User: How can a nanobody grip a site that mixes exposed strand backbone, greasy side chains and acidic groups? The target is an HPr-rel-A system PqqD family protein from Actinomycetes.

Target: MALRFATDVSTASTDYGTVLLDQRSGQYWELNPTATLIIEALLAGQDEAAATDAVVAEFDIDRERAQNDVTQLVAELRASGLAA

Starting nanobody, numbered sequentially along the chain: EVQLLESGGGEVQPGGSLRLSCAASGFTFSRDIMSWYRQAPGKQREWVSTIVGDSTTFYAESVKGRFTISRDNAKNTLYLQMSSLRAEDTAVYYCATRLYDPDGLLSNGPFYWGQGTLVTVKP

Predicted structure:
Amino acid sequence: MALRFATDVSTASTDYGTVLLDQRSGQYWELNPTATLIIEALLAGQDEAAATDAVVAEFDIDRERAQNDVTQLVAELRASGLAA
Amino acid sequence: EVQLLESGGGEVQPGGSLRLSCAASGFTFSRDIMSWYRQAPGKQREWVSTIVGDSTTFYAESVKGRFTISRDNAKNTLYLQMSSLRAEDTAVYYCATRLYDPDGLLSNGPFYWGQGTLVTVKP
Repeated sequence: MALRFATDVSTASTDYGTVLLDQRSGQYWELNPTATLIIEALLAGQDEAAATDAVVAEFDIDRERAQNDVTQLVAELRASGLAA
Repeated sequence: EVQLLESGGGEVQPGGSLRLSCAASGFTFSRDIMSWYRQAPGKQREWVSTIVGDSTTFYAESVKGRFTISRDNAKNTLYLQMSSLRAEDTAVYYCATRLYDPDGLLSNGPFYWGQGTLVTVKP
């Protein structure tokens, strides 16, 4: 719902995460497993709180740290023009 | 340290073919993403192609159907097979990579570049 990649952004899976590639510039970003889980949740329509819960459940990390990771990732994706 | 060295450039007639190579060292070649870029005189560097893993490939619109990116992990070598070359393909071609950071949410380190190899398609 809140997160949608720009039209020219492609994704590819790797053994260790996800690659986002901007086909206009060839810029790419490699997402680690935590970021991959966050992106999957948000693209499935879950909100940031639900994505945070998924990170805590999967990686057994502090919830404040997980919330910060979610917030940071979304901000970086929007600032980079990769997502709306 | 990351080292990238392109080769295989030269002069070619319109419609001709060339195969570029990029010898890579100083990183785990089989895991990393590799790209080709090019820069024509007086122009900004532009993206040509990227390979992710063994077989997932992406191409700029201007080269689709004419160029093929590939890699040989046993030789730590990236390739660009160029065919149906046109005058506008004249440029210095660079290979490039950005290293994976498993501890970061997004890898945001610098791109590493080779020195380039010149391709000239005669008028």

Advisor: It has to cover nonpolar surface while giving partners to the polar groups it takes out of water. All structures and binding changes here are computed, not measured.

User: Is G to A at position 104 deleterious to binding?

Advisor: No, it is predicted to be advantageous, and this mutant becomes the baseline. Either residue in this CDR3 position hydrogen-bonds through its backbone to target N32. Alanine adds no contact of its own, so it may help by restricting the loop's flexibility.

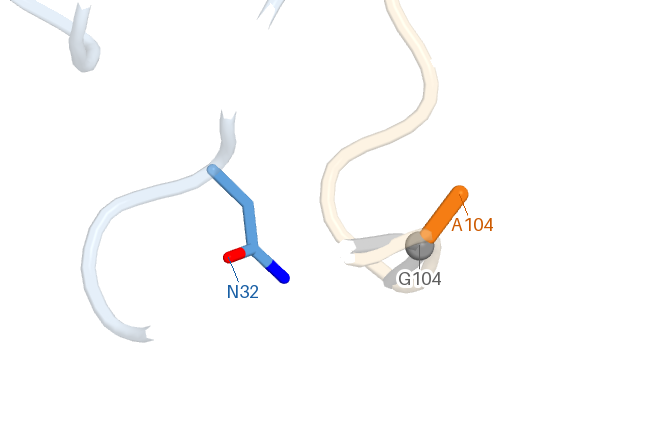
G to A at position 104 beside target N32, with old side chains gray, new ones orange and target residues blue. These views use one predicted model apiece and draw its polar contacts as dashes; the text follows the consensus of the predictions, so the two can differ.

User: Do S to F at position 35 and Y to W at position 100 together raise, lower or preserve binding?

Advisor: They lower predicted binding sharply. In CDR1, F35 rests against target Y28, which serine only grazes. In CDR3, W100 still touches target Y16 but loses tyrosine's hydrogen bond to that residue's backbone and its contact with target E30. Either mutation could be responsible.

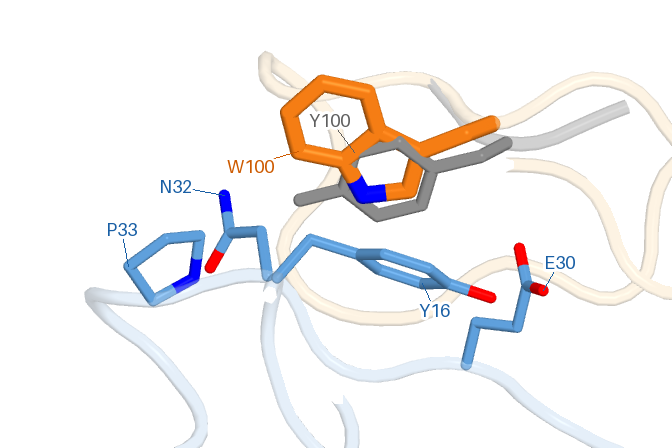
Y to W at position 100, with target Y16 and E30.

User: Does L to D at position 105 weaken the binder's hold?

Advisor: Yes, the modelled hold is reduced. This CDR3 leucine lies against target T34, A35, D69 and Q72. Aspartate keeps the backbone bond to target N32 and adds another hydrogen bond there, but gives up most of the packing and approaches target D69. Lost coverage and charge repulsion probably outweigh the new bond.

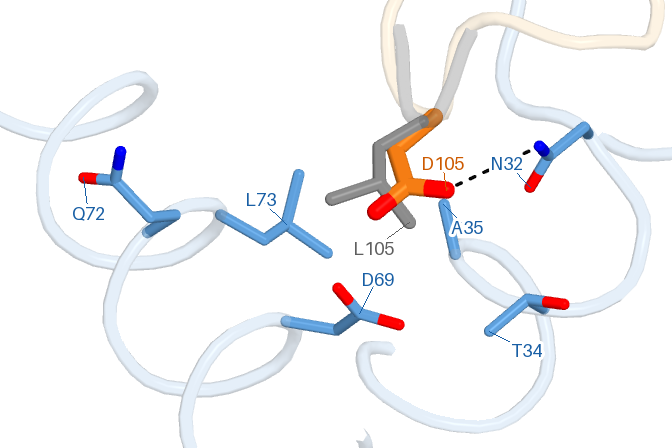
L to D at position 105, with target N32, A35 and D69.

User: Is T to Y at position 97 harmful?

Advisor: No, it is predicted to be neutral, so the baseline stays. Threonine, at the start of CDR3, only brushes target Y28, and tyrosine finds no lasting contact.

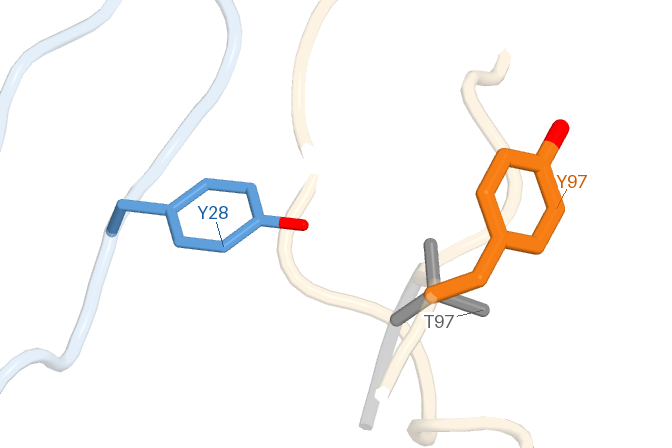
T to Y at position 97, with target Y28.

User: Indicate whether L to H at position 106 raises, lowers or preserves binding.

Advisor: It preserves predicted binding and is not carried forward. This CDR3 leucine touches target W29 and L73. Histidine keeps the first contact and trades the second for a hydrogen bond to target E76, which may compensate.

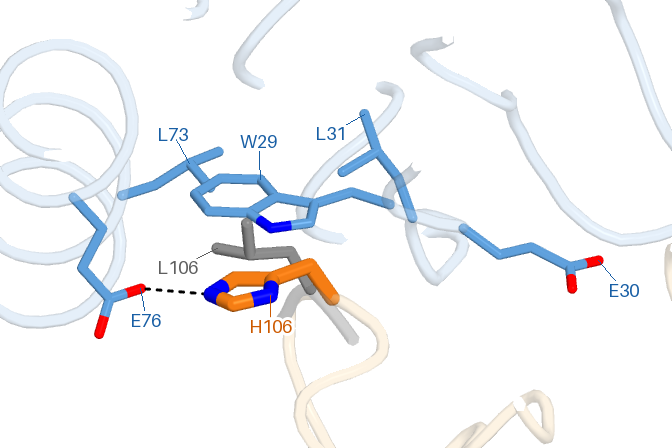
L to H at position 106, with target W29, L73 and E76.

User: Do S to W at position 35 and L to F at position 106 reduce the hold?

Advisor: Yes, the computed hold is greatly reduced. W35 meets target Y28, while F106 keeps leucine's contacts and adds target E76. However, the binder's framework Y37 and CDR2 V52 lose contacts. The added bulk may shift the binder, though neither mutation can be singled out.

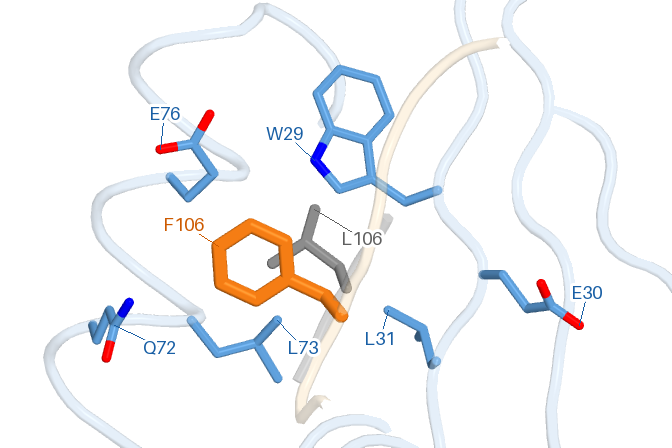
L to F at position 106, with target W29, L73 and E76.

User: Is N to L at position 108 deleterious?

Advisor: No, the prediction is neutral, and asparagine stays. Leucine keeps this CDR3 position against target W29 but drops a hydrogen bond to the backbone of target Y28, suggesting that bond is dispensable.

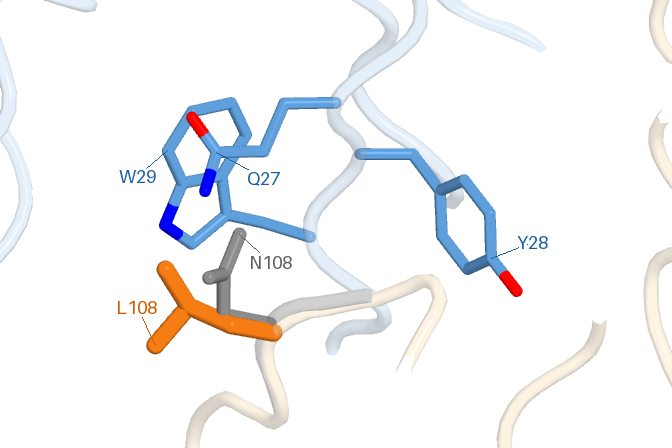
N to L at position 108, with target Y28 and W29.

User: What do R to F at position 31 and S to F at position 35 do to binding?

Advisor: They lower it in the prediction. In CDR1, R31 hydrogen-bonds to and lies against target Y16, whereas F31 has no stable partner. F35 again reaches target Y28, while binder Y37 loses its bonds to the backbone of target S25 and G26. Both mutations may contribute.

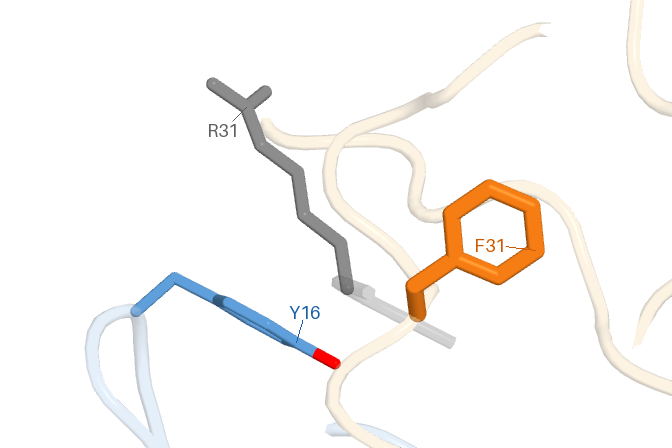
R to F at position 31, with target Y16.

User: Does R to D at position 31 loosen the hold?

Advisor: No, the modelled hold is about the same, and arginine stays. Aspartate gives up packing against target Y16 and sits near the similarly charged target D15, but its backbone hydrogen-bonds to target Y16. The arginine side chain therefore seems inessential.

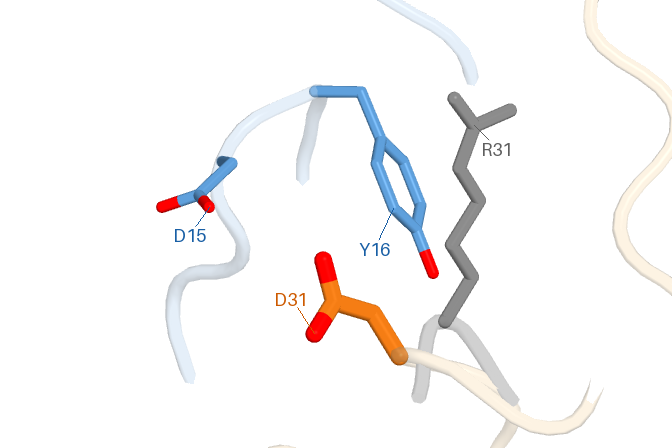
R to D at position 31, with target D15 and Y16.

User: Are I to V at position 33 and S to K at position 107 deleterious together?

Advisor: No, they are predicted to be advantageous, and both join the baseline. In CDR1, the smaller valine still touches target V19, Y28 and E30. In CDR3, lysine keeps serine's backbone pairing with target E30. Its positive charge may suit that acidic neighbor, but the unchanged contacts neither explain the gain nor assign the credit.

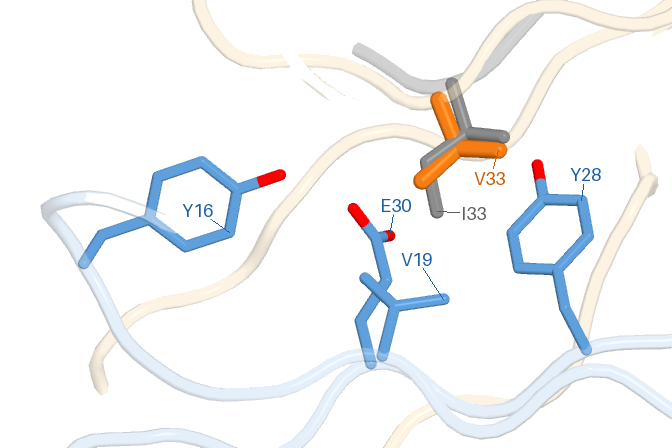
I to V at position 33, with target V19, Y28 and E30.

User: Does G to P at position 109 raise, lower or preserve binding?

Advisor: It lowers predicted binding. This CDR3 glycine pairs backbone to backbone with target Y28, while proline makes no lasting contact. Proline lacks an amide hydrogen and restricts the backbone, so it may reshape the loop.

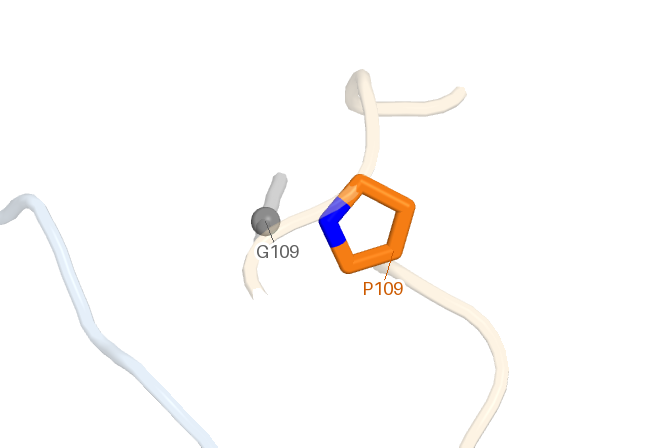
G to P at position 109, with the old binder laid onto the new pose.

User: Does G to E at position 109 reduce the hold?

Advisor: Yes, the expected hold is weaker. Glutamate also loses the pairing with target Y28, despite having an amide hydrogen. Taken with proline, this suggests the loop needs glycine's small size or unusual backbone angles.

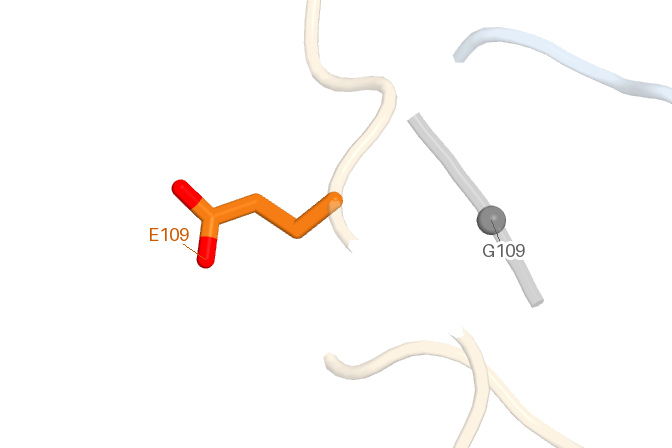
G to E at position 109, with the old binder laid onto the new pose.

User: Are Y to L at position 100 and P to N at position 102 harmful?

Advisor: Yes, this CDR3 pair is predicted to be deleterious. L100 touches target Y28 and E30 but loses both the packing and the hydrogen bond with target Y16. N102 loses proline's backbone bond to target N32. Either loss could matter.

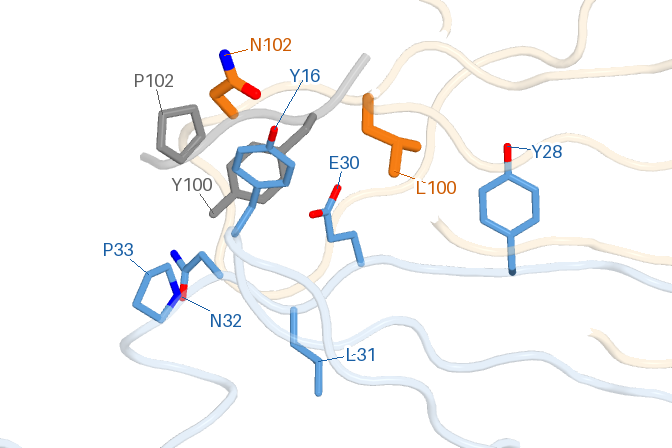
Y to L at position 100 and P to N at position 102, with target Y16, Y28, E30 and N32.

User: Indicate how N to T at position 108 affects binding.

Advisor: It preserves computed binding, leaving the baseline unchanged. Like leucine, threonine stays against target W29 without bonding to the backbone of target Y28, so this position appears tolerant.

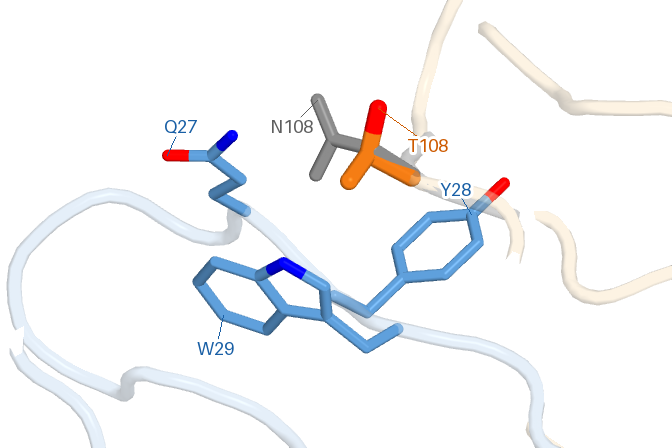
N to T at position 108, with target Y28 and W29.

User: Does F to Y at position 58 weaken the hold?

Advisor: No, the predicted hold is essentially unaffected, and phenylalanine stays. This CDR2 ring covers target S10, A12 and L21. Tyrosine loses the alanine contact but keeps the others, and its hydroxyl gains no bond to the target.

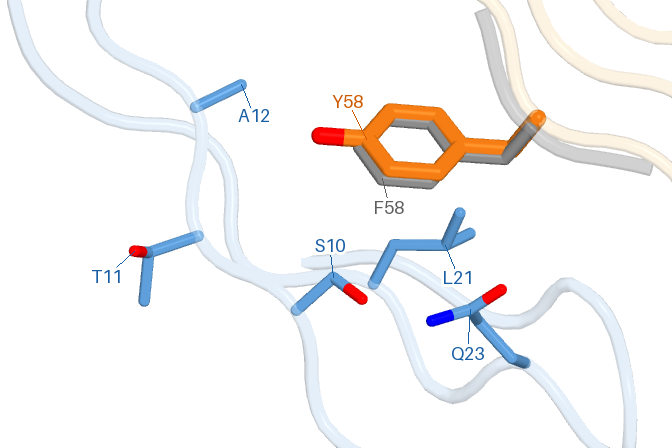
F to Y at position 58, with target S10, A12 and L21.

User: Is L to D at position 106 deleterious?

Advisor: Yes, it is predicted to be. In this baseline, leucine nestles against target W29, L31, L73 and E76. Aspartate keeps only the tryptophan packing and brings negative charge near target E76. Histidine can hydrogen-bond to that glutamate, whereas aspartate probably repels it.

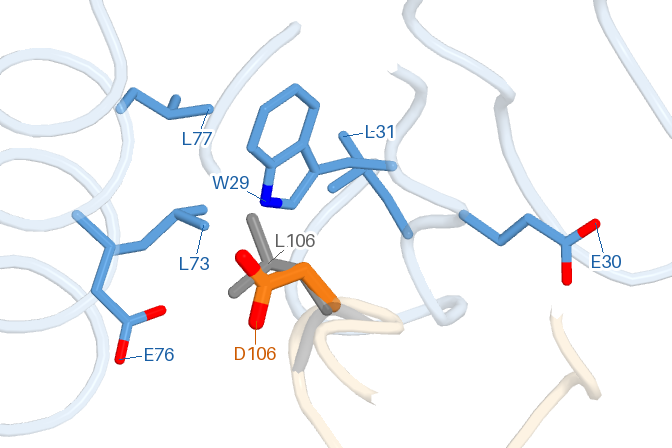
L to D at position 106, with target W29, L31, L73 and E76.

User: Does V to Y at position 33 raise, lower or preserve binding?

Advisor: It lowers predicted binding severely. Valine fits against target V19, Y28 and E30, where a large ring may have no room. The mutant has no reliably modelled placement on the target, so crowding remains an inference.

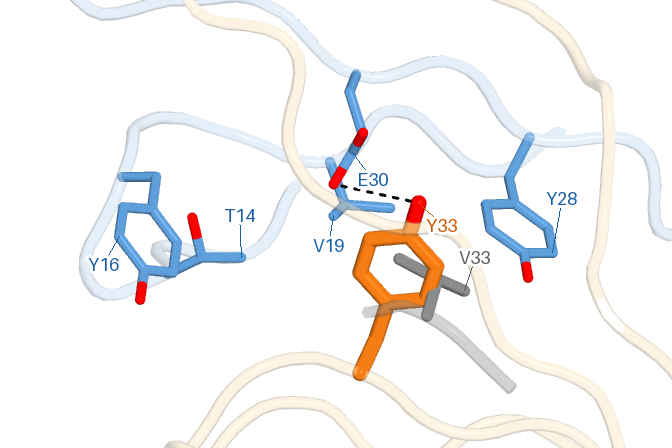
V to Y at position 33, with target V19, Y28 and E30.

User: Do L to F at position 99 and Y to I at position 100 reduce the hold?

Advisor: Yes, the modelled hold is far weaker. In CDR3, L99 only skims target E30, and F99 has no persistent contact. I100 keeps target E30 but loses target Y16, as does the backbone bond from binder R31. Every mutant replacing Y100 fares worse, though each carries a second mutation.

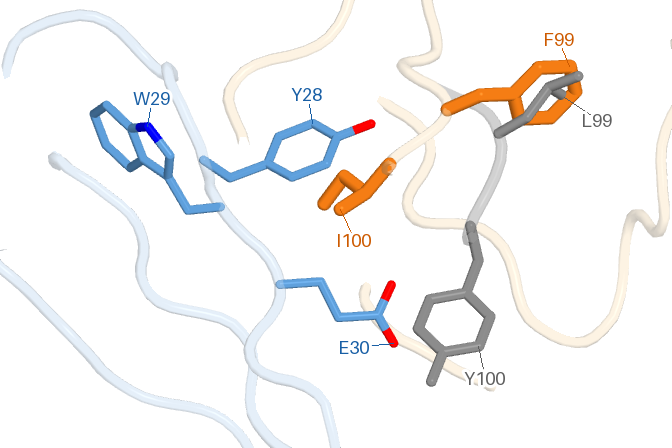
L to F at position 99 and Y to I at position 100 near target Y28, W29 and E30, with the old binder laid onto the new pose.

User: Is R to K at position 98 deleterious?

Advisor: No, it is predicted to be advantageous and enters the baseline. Lysine keeps this CDR3 position's packing and backbone bond with target Y28, and adds hydrogen bonds to target Q27 and the backbone of target Y28. Its compact charged tip may fit better than arginine's broad one. Binder V33 and F111 also gain contacts with target Y28, while binder N108 and G109 lose theirs.

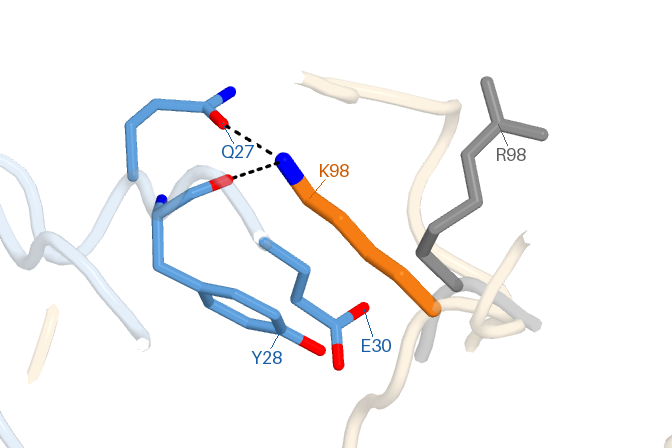
R to K at position 98, with target Q27, Y28 and E30.

User: Which design ranks best overall?

Advisor: The one combining G to A at position 104, I to V at position 33, S to K at position 107 and R to K at position 98. Its predicted binding is far better than the start's, and its interface is modelled with confidence.

Sequence: EVQLLESGGGEVQPGGSLRLSCAASGFTFSRDVMSWYRQAPGKQREWVSTIVGDSTTFYAESVKGRFTISRDNAKNTLYLQMSSLRAEDTAVYYCATKLYDPDALLKNGPFYWGQGTLVTVKP

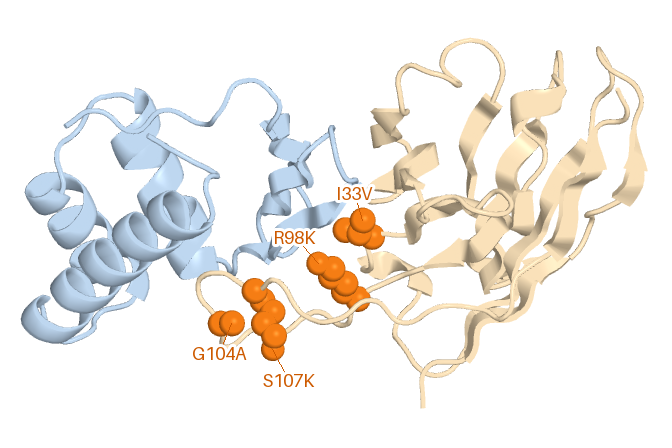
The final complex, with the target pale blue, the binder pale orange and side chains that differ from the start as orange spheres.

User: What does this target want from a binder?

Advisor: The predictions favor a CDR3 whose backbone hydrogen-bonds to target Y28, E30 and N32, with lysine at 98, alanine at 104 and glycine at 109. They favor leucine at 105 and leucine or histidine at 106 against the target's helical surface, and probably tyrosine at 100 for target Y16. Valine at 33 and lysine at 107 are favored as a pair. Binder Y37, W47, V52 and an aromatic residue at 58 cover the target's strands and adjoining loop, though only 58 is varied here.

Binder positions 31, 97 and 108 tolerate some change. The predictions argue against aspartate at 105 or 106, near target D69 and E76, and against a large ring at 33. Rings at 35 also look risky, though they appear only alongside other mutations.